Client: The target is a phage regulatory CII family protein from Burkholderiales, and the binder is a 66-residue minibinder.

Target sequence: MTCRYSETDWRDVLYNSVRACPGNVVDAAAFLTKRRGRSMHAETLRAKLRGVDGDSISLEIAELLTEWMQELHRPDALDWLHAFNARFGLAVAVVADGEGASPQDAVQQLQHKLLQNNVSGGRLAELGLRSIADGKVDGQEADALIAQAMSEVRELLDLAEAVRVASAAKGGAA

Starting binder: DFAFLLRYFDDDEFDEALEAYRRALRRLIRVLRDNDDGDEVKEAFLQFFQAKNRVVSIIISYLAKQ

Here is the predicted structure of the unmutated complex.
């Protein structure tokens, strides 16, 4: 067990994302109270997010917390869902809203995605080289490398989506 | 235990490159889980990055087609 919540367990990822938001678990609990029409105390929500006593966070609550984080424009609002899908060998991309995008905006997004893919590739290579230098790849190192490889798959799919949007914008201009 | 999404382009070369990328990823995951041999891990990473670079190269080619 690590000294901190992992990036591969979707519950740990969700908890980390909620803690990183302005207002932390306190504001999350207030949001849930308002949306559900039922009281949710911050300490109850914290216990559910930590997964203590075999208690678990329901899909309903995870969905509402995701809505809350999206309303706050958190770039990591969907990270728990990616971690959940990765357990089952799935990678998903967010389908971009290509309507109204200018050809120039689409190209800029494509250039950004290309740079992000290079950063992800370097991160995976660095982790891989460190694991080889240790002489053995233990279970936690393997999990971390696989999680990073799945993240790179997602970013490649995002890149392909950015090209699709750019192609549609160009075709619309013609 | 790993699946890609459907075709993004009507392009056989892209589909073949994406399939090679999927196979390289699958091998990389298997080697990471089963093998302490640094040479085999290094080869799996090399094949994975080569397959990724091929896919990215094809994607970049669409920027040049105007």
């Amino acid at each position: 067990m690590t000294c901190r919540y992992s990036e591969t367990d979707w519950r740990d990822v969700l908890y980390n994302s909620v803690r990183a938001c302005p207002g932390n678990v306190v504001d999350a609990a207030a949001f849930l109270t308002k949306r559900r029409g039922r009281s949710m105390h911050a300490e109850t929500l914290r216990a559910k997010l930590r997964g203590v006593d075999g208690d678990s966070i329901s899909l309903e609550i995870a969905e509402l917390l995701t809505e809350w984080m999206q309303e706050l424009h958190r770039p990591d609002a969907l990270d728990w869902l990616h971690a959940f899908n990765a357990r089952f060998g799935l990678a998903v991309a967010v389908v971009a809203d290509g309507e109204g995008a200018s050809p120039q905006d689409a190209v800029q997004q494509l250039q950004h995605k290309l740079l992000q893919n290079n950063v992800s590739g370097g991160r995976l290579a660095e982790l891989g080289l460190r694991s080889i230098a240790d002489g053995k790849v233990d279970g936690q190192e393997a999990d971390a490398l696989i999680a990073q490889a799945m993240s790179e798959v997602r970013e490649l799919l995002d890149l392909a989506e950015a090209v699709r949007v750019a192609s549609a914008a160009k075709g619309g201009a013609a | 235990d790993f699946a890609f999404l459907l075709r993004y382009f009507d392009d056989d070369e892209f589909d073949e490159a994406l399939e090679a990328y999927r196979r390289a990823l699958r091998r990389l995951i298997r080697v990471l889980r089963d093998n302490d041999d640094g040479d085999e891990v290094k080869e799996a990473f090399l094949q994975f990055f080569q397959a990724k670079n091929r896919v990215v190269s094809i994607i970049i080619s669409y920027l040049a087609k105007q």

Every structure and every outcome discussed here is a model's computed view of the interface, not a laboratory measurement. The first mutant is L25→N/K52→R, with one substitution on each of the binder's two long helices. How does it compare with the parent?

Consultant: It is computed to be unfavorable, so the parent stays. In the parent, the binder's L25 rests against the target's V153, while K52 forms a salt bridge with the target's E152 and a hydrogen bond to the backbone of N117. The model settles on no reliable placement for the mutant, so its new contacts can't be read. K52→R keeps the positive charge, so the likelier problem is a polar asparagine facing a greasy valine, though the pair doesn't separate the two.

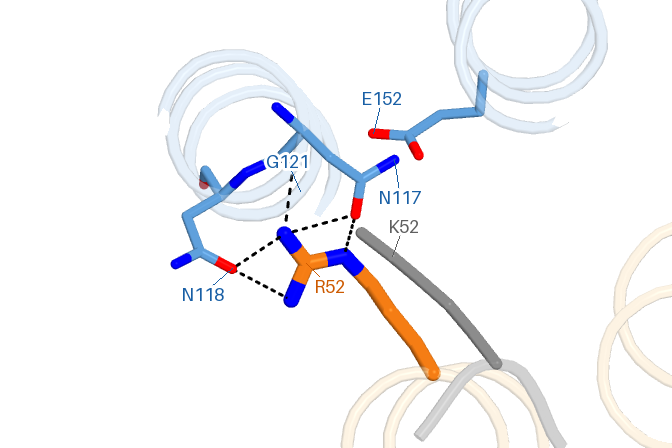
Close-up of K52→R, with the old side chain in gray, the new one in orange and the target's N117, N118, G121 and E152 in blue. Throughout, dashed lines are the polar contacts of just the one model drawn; the text counts only contacts that most of the models share.

Client: Next is I29→E/R33→K, both on the binder's first helix. What happens to the parent's contacts there?

Consultant: This mutant scores below the parent, which is kept. Both I29 and R33 lie against the target's I146 in the parent, and neither replacement has a dependable position in the mutant. R33→K preserves the charge, whereas I29→E puts a negative charge where a greasy side chain met isoleucine. That is a plausible reason for the drop, but not an isolated one.

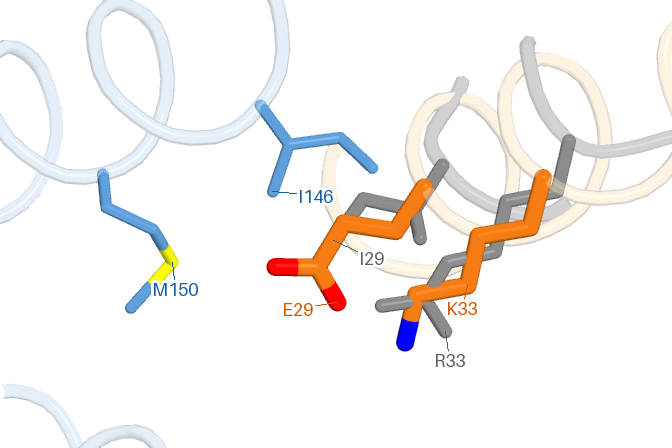
Close-up of I29→E and R33→K, with the target's I146 and M150.

Client: Y21→F/L63→V trims a hydroxyl from the first helix and a carbon from the second. Does that matter?

Consultant: It is predicted to be neutral, and the parent is not replaced. F21 still touches the target's V153 and L156, as Y21 does, and V63 still meets L110. The pose shifts elsewhere: the binder's K42 gains I132, while F2 loses M150, F4 loses V153 and Y8 loses A160. The kept contacts suggest that Y21's hydroxyl isn't essential.

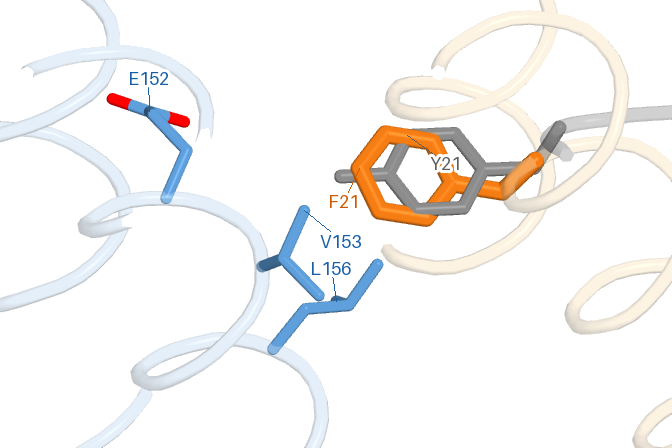
Close-up of Y21→F, with the target's E152, V153 and L156.

Client: Y21→I/L32→Q/F48→E changes three residues that all face the target. What does the model make of it?

Consultant: Predicted binding is far weaker, and the parent stays. Before the change, Y21 sits on the target's V153 and L156, L32 on L145, and F48 on L124 and E152. None of the three new side chains is placed with confidence. The polar glutamine and charged glutamate are the likelier culprits, since both replace greasy residues, but the trial can't apportion the loss.

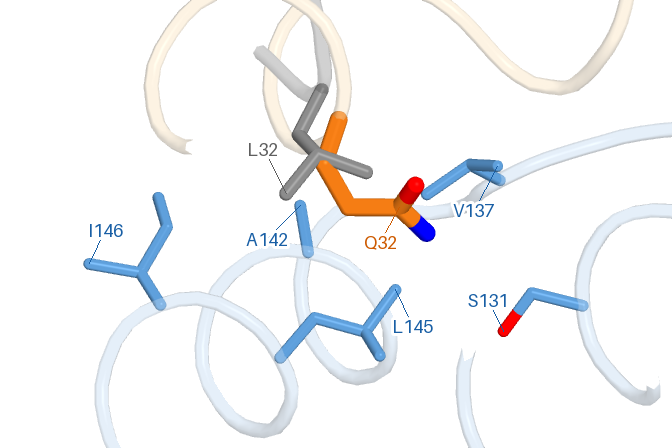
Close-up of L32→Q, with the mutant laid onto the parent's pose and the target's S131, V137, A142, L145 and I146 shown.

Client: V55→Y/L63→I makes one second-helix side chain larger and reshapes another. What is the result?

Consultant: Computed binding stays about level, so the parent carries on. Y55 keeps V55's contact with the target's L156, and I63 keeps L110 while adding Q111. Three other binder residues also gain neighbors: K42 meets I132, V56 meets L114 and I59 meets L110. The contacts don't explain why these additions bring no predicted benefit.

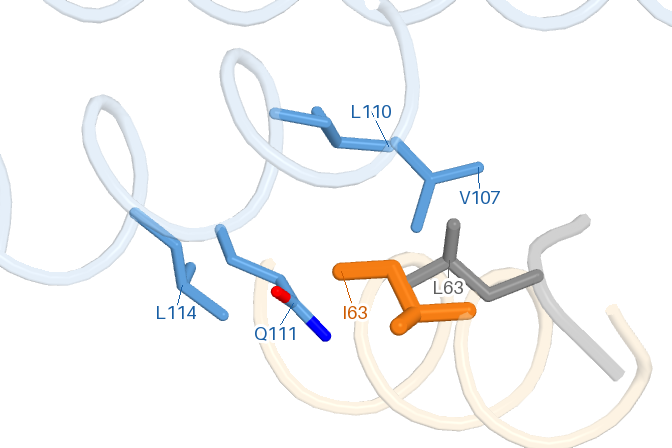
Close-up of L63→I, with the target's V107, L110, Q111 and L114.

Client: D1→V/V55→L pairs the binder's first residue with position 55 again. Does the terminus have any influence?

Consultant: Little that shows: the mutant is predicted to be neutral, and the parent remains. D1 only brushes the target's F88 and G89, and V1 only brushes L90. L55 still rests on L156, as V55 does. The binder's L63 gains A166, but F2 loses M150, F4 loses V153 and Q66 loses K170. Swapping one greasy side chain for another probably explains why position 55 keeps its contact.

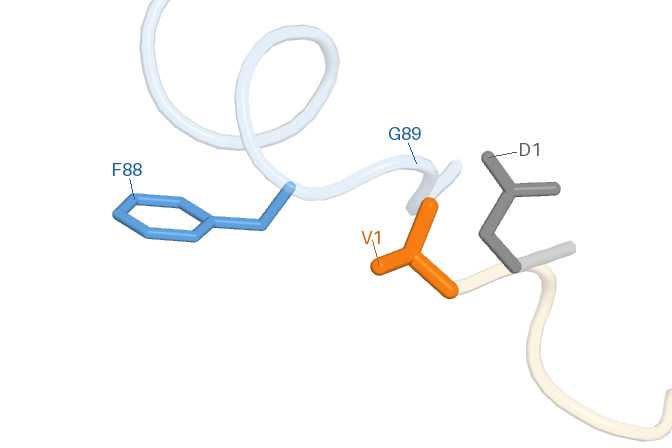
Close-up of D1→V, with the target's F88 and G89.

Client: F2→M/L32→N touches the N-terminal loop and the first helix. How does it fare?

Consultant: It is computed to be strongly unfavorable, and the parent is retained. F2 covers the target's M150 and L32 covers L145 in the parent; the mutant offers no trustworthy view of either replacement. Methionine is still greasy, so polar asparagine opposite L145 is the likelier source of trouble, though the two substitutions were never separated.

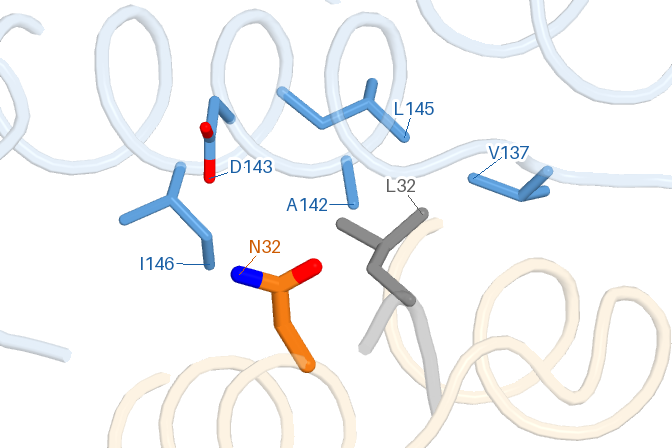
Close-up of L32→N, with the target's V137, A142, D143, L145 and I146.

Client: L25→M/F48→W keeps both positions largely nonpolar. Is that enough to hold the interface?

Consultant: Not in the model, which puts this mutant below the parent. In the parent, L25 meets the target's V153, and F48 meets L124 and E152. Without a reliable mutant pose, the contacts don't explain the loss. Polarity alone is not an obvious answer here, and a problem of size or shape remains only a possibility. The parent is unchanged.

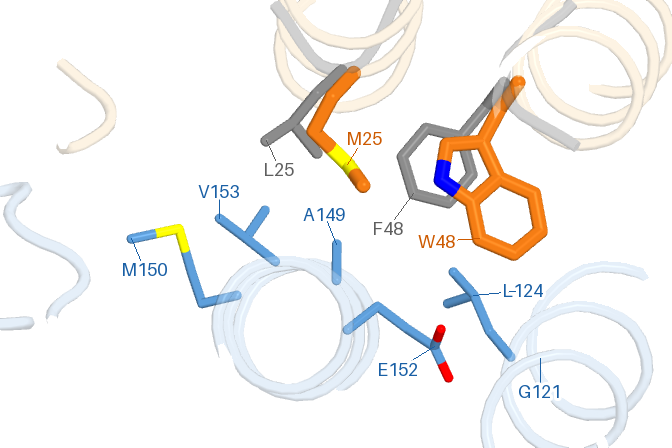
Close-up of L25→M and F48→W, with the target's G121, L124, A149, M150, E152 and V153.

Client: Y21→W/V55→K/K65→R comes next. K65 has no steady contact with the target in the parent, so what do the three do together?

Consultant: Together they are predicted to be highly deleterious, and the parent stays. Y21 touches the target's V153 and L156, and V55 touches L156, but no confident contacts survive to be read in the mutant. V55→K puts a charge beside a leucine, which may be costly. The bulkier W21 could contribute too, and the trial doesn't distinguish them.

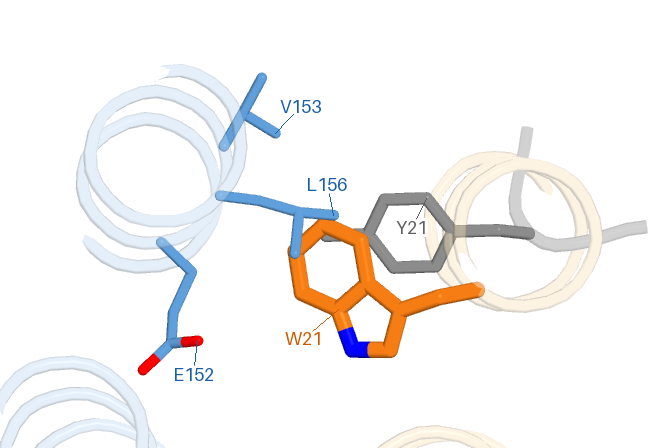
Close-up of Y21→W, with the target's E152, V153 and L156.

Client: Y21→L/Y62→F removes a hydroxyl from each helix, and one ring with it. How does that compare?

Consultant: Predicted binding is stronger, and both substitutions are carried into a new parent. L21 keeps the target's L156 but gives up V153. Y62 merely grazes V163, whereas F62 rests on L110, V163 and A166. The pose also shifts: the binder's F14 gains A160, L25 gains M150 and K42 gains I132, while F2 loses M150, F4 loses V153 and K52 loses its hydrogen bond to N117's backbone. A less polar ring at 62 seems to suit that greasy patch, but the gain belongs to the pair.

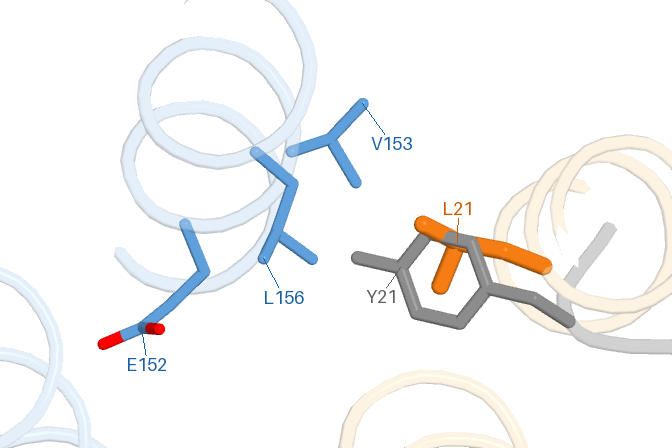
Close-up of Y21→L, with the target's E152, V153 and L156.

Client: Against that new parent, what does D1→H/L5→Q/I59→Y do?

Consultant: It comes out about even, so the parent holds. I59 touches the target's L110, L114, L159 and V163. Y59 keeps the last three, adds L156 and A160, and hydrogen-bonds to the backbone of both. Meanwhile H1 and Q5 lose the parent's faint contacts with A91 and L157. The binder's V41 gains I132, but L21 loses L156. The new hydrogen bonds may simply be offset by such losses.

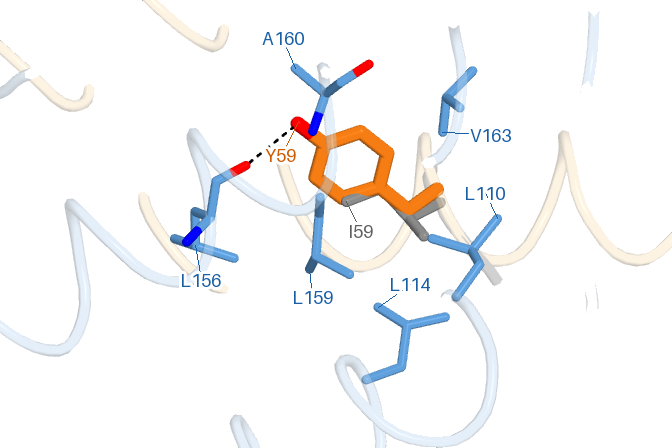
Close-up of I59→Y, with the target's L110, L114, L156, L159, A160 and V163.

Client: L21→M/L32→I/K52→E mixes two greasy swaps with a charge reversal. Where does it land?

Consultant: Below the parent, which is therefore kept; the mutant is computed to be unfavorable. M21 still meets the target's L156, and I32 keeps L145 and I146 while adding A142. E52 retains a hydrogen bond to N117 and contact with L156, but the salt bridge with E152 is gone, leaving two negative charges close together. That repulsion is the most plausible reason. Elsewhere, the binder's V41 gains I132 and L25 loses M150.

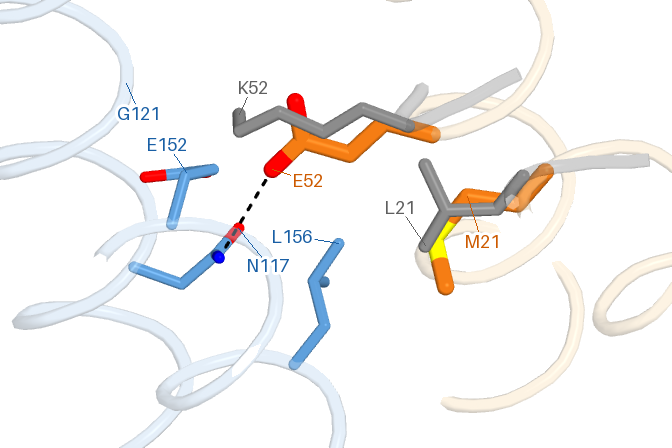
Close-up of L21→M and K52→E, with the target's N117, G121, E152 and L156.

Client: Y8→F/L25→E changes a loop residue and revisits position 25. What is the prediction?

Consultant: The mutant is predicted to be deleterious, and the parent stays. Y8 rests on the target's R164, but F8 only skims A160. L25 meets A149, M150 and V153; E25 keeps V153 alone. A negative charge fits poorly among those greasy residues, which may explain the drop, though Y8→F could share in it. As the pose shifts, the binder's L18 gains A160 and L63 loses L114.

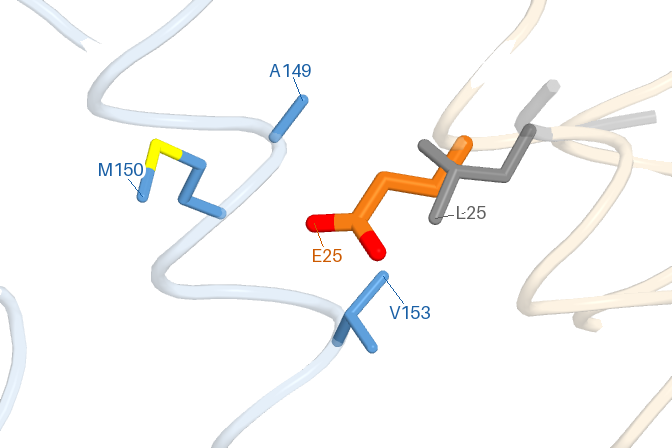
Close-up of L25→E, with the target's A149, M150 and V153.

Client: K52→R/V56→R puts two arginines on the second helix, one replacing a lysine and one a valine. How does this mutant score?

Consultant: Far above the parent, so both arginines are carried forward in a new one. R52 keeps the salt bridge with the target's E152, the contact with L156 and the hydrogen bond to N117, and adds one to N117's backbone. V56 makes only light contact with L114, N117 and L156; R56 hydrogen-bonds to N117 and N118 and lies against L156. The added polar contacts probably help, but the two arginines aren't tested apart. Among the binder's other residues, F9 gains A160, L32 gains A142 and V55 gains L156, while F14 loses A160, L21 loses L156 and I59 loses L114.

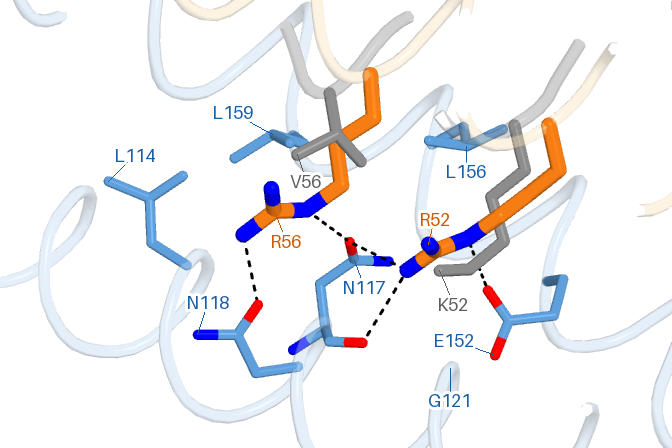
Close-up of K52→R and V56→R, with the target's L114, N117, N118, G121, E152, L156 and L159.

Client: With the arginines in place, what follows from Y8→Q/I29→V/L63→I?

Consultant: Computed binding goes up again, and all three substitutions enter the new parent. Y8's contact with the target's R164 gives way to a hydrogen bond from Q8's backbone to the same residue. V29 still covers I146, and I63 keeps L110, trading V163 for Q111. The binder's N-terminal strand also engages more: A3 and L5 each gain a backbone-to-backbone hydrogen bond with A91, and F4 touches A91. Against that, F9 loses V163, R56 loses L156 and I59 loses A160. The strand pairing may account for the gain, but no single substitution can claim it.

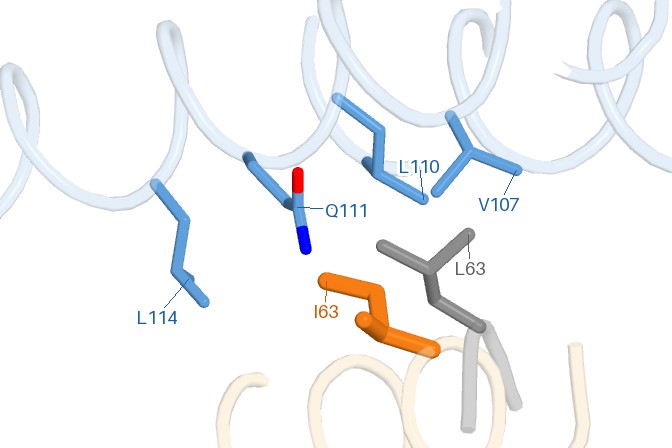
Close-up of L63→I, with the old binder laid onto the new pose and the target's V107, L110, Q111 and L114 shown.

Client: L21→K/L25→K places two lysines on the first helix. How does the model respond?

Consultant: With a far lower score, so the parent is retained. L21 touches the target's V153 and L156, and L25 touches A149, M150 and V153. The model finds no dependable position for either lysine. Two positive charges facing a greasy surface are a likely reason, though their separate effects are unknown.

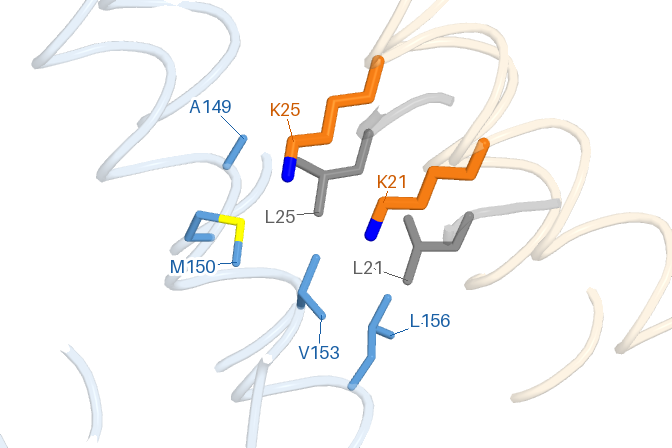
Close-up of L21→K and L25→K, with the target's A149, M150, V153 and L156.

Client: R52→E/Q66→K reverses one charge and adds another near the C-terminus. What changes?

Consultant: Predicted binding is weaker, and the parent stands. R52 pairs with the target's E152, hydrogen-bonds to N117 and rests on L156. E52 keeps only L156 and sits near the like-charged E152. K66 still touches V107, as Q66 does, but now lies close to the positive K170. Repulsion at either site could be responsible. The binder's L5 also loses a backbone pairing with A93, while L32 loses A142 and V55 loses L156.

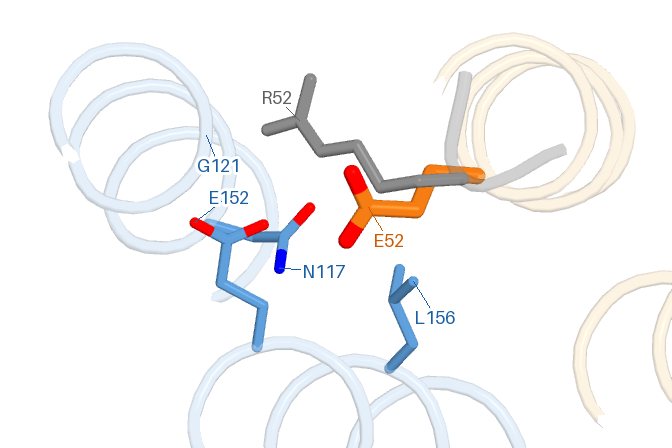
Close-up of R52→E, with the target's N117, G121, E152 and L156.

Client: And R7→K/F49→W, a loop substitution with a larger aromatic on the second helix?

Consultant: It is predicted to be neutral, so neither substitution is carried forward. R7 forms a salt bridge with the target's E161, and its backbone hydrogen-bonds to R164; K7 has no lasting contact. W49 keeps F49's L124 and A125 and adds G121. The binder's F9 gains V163, and both R56 and I59 gain L156, while F4 loses L157, L5 loses its pairing with A93 and F14 loses A160. Gains and losses may roughly cancel.

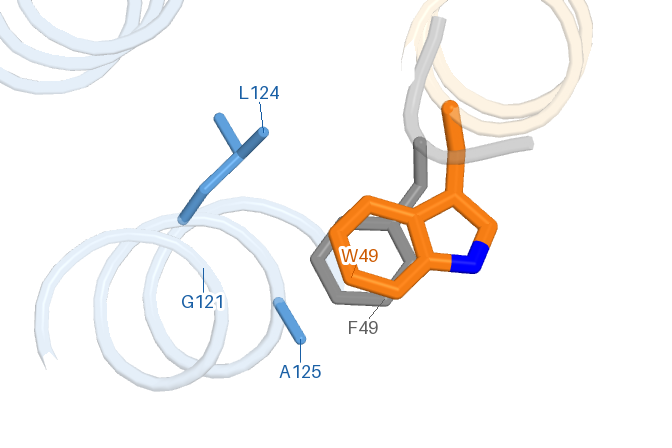
Close-up of F49→W, with the target's G121, L124 and A125.

Client: Which design ends up as the overall best, and what does it carry?

Consultant: The parent of that last trial, which is predicted to be far better than the starting binder. It carries Y8→Q, Y21→L, I29→V, K52→R, V56→R, Y62→F and L63→I.

Best design: DFAFLLRQFDDDEFDEALEALRRALRRLVRVLRDNDDGDEVKEAFLQFFQARNRVRSIIISFIAKQ

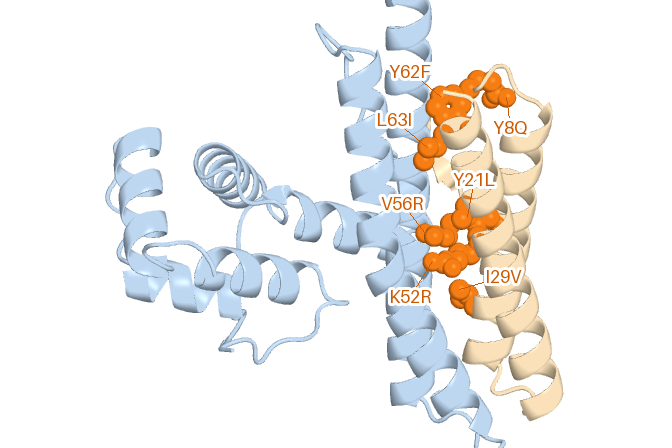
The whole final complex, with the target in pale blue, the binder in pale orange and the side chains that differ from the start as orange spheres.

Client: What, then, does this target want from a binder?

Consultant: The predictions favor a greasy first helix. Leucines at 21 and 25 cover the target's A149, M150, V153 and L156, V29 covers I146, and L32 covers A142, L145 and I146. Every mutant with a charged or polar residue at one of these positions scores lower, though always alongside another substitution. Greasy isn't sufficient, either: L25→M appears in a weaker mutant.

On the second helix, the predictions favor a positive charge at 52, facing the target's E152. Both mutants with glutamate there score lower, again in company. Arginine at 56 adds hydrogen bonds to N117 and N118, but its own share of the gain is untested. F48 is best left alone on present evidence, since mutants with glutamate or tryptophan there do worse. F62 suits the patch formed by L110, V163 and A166.

Some positions look forgiving. Position 55 accepts tyrosine or leucine, but lysine appears there only in a much weaker mutant. Position 63 accepts valine or isoleucine, 59 accepts tyrosine and 49 accepts tryptophan, all without a clear predicted change. At the N-terminus, backbone pairing of A3 and L5 with the target's G89, A91 and A93 is worth preserving. Above all, avoid charges against the greasy surface and a negative charge beside E152.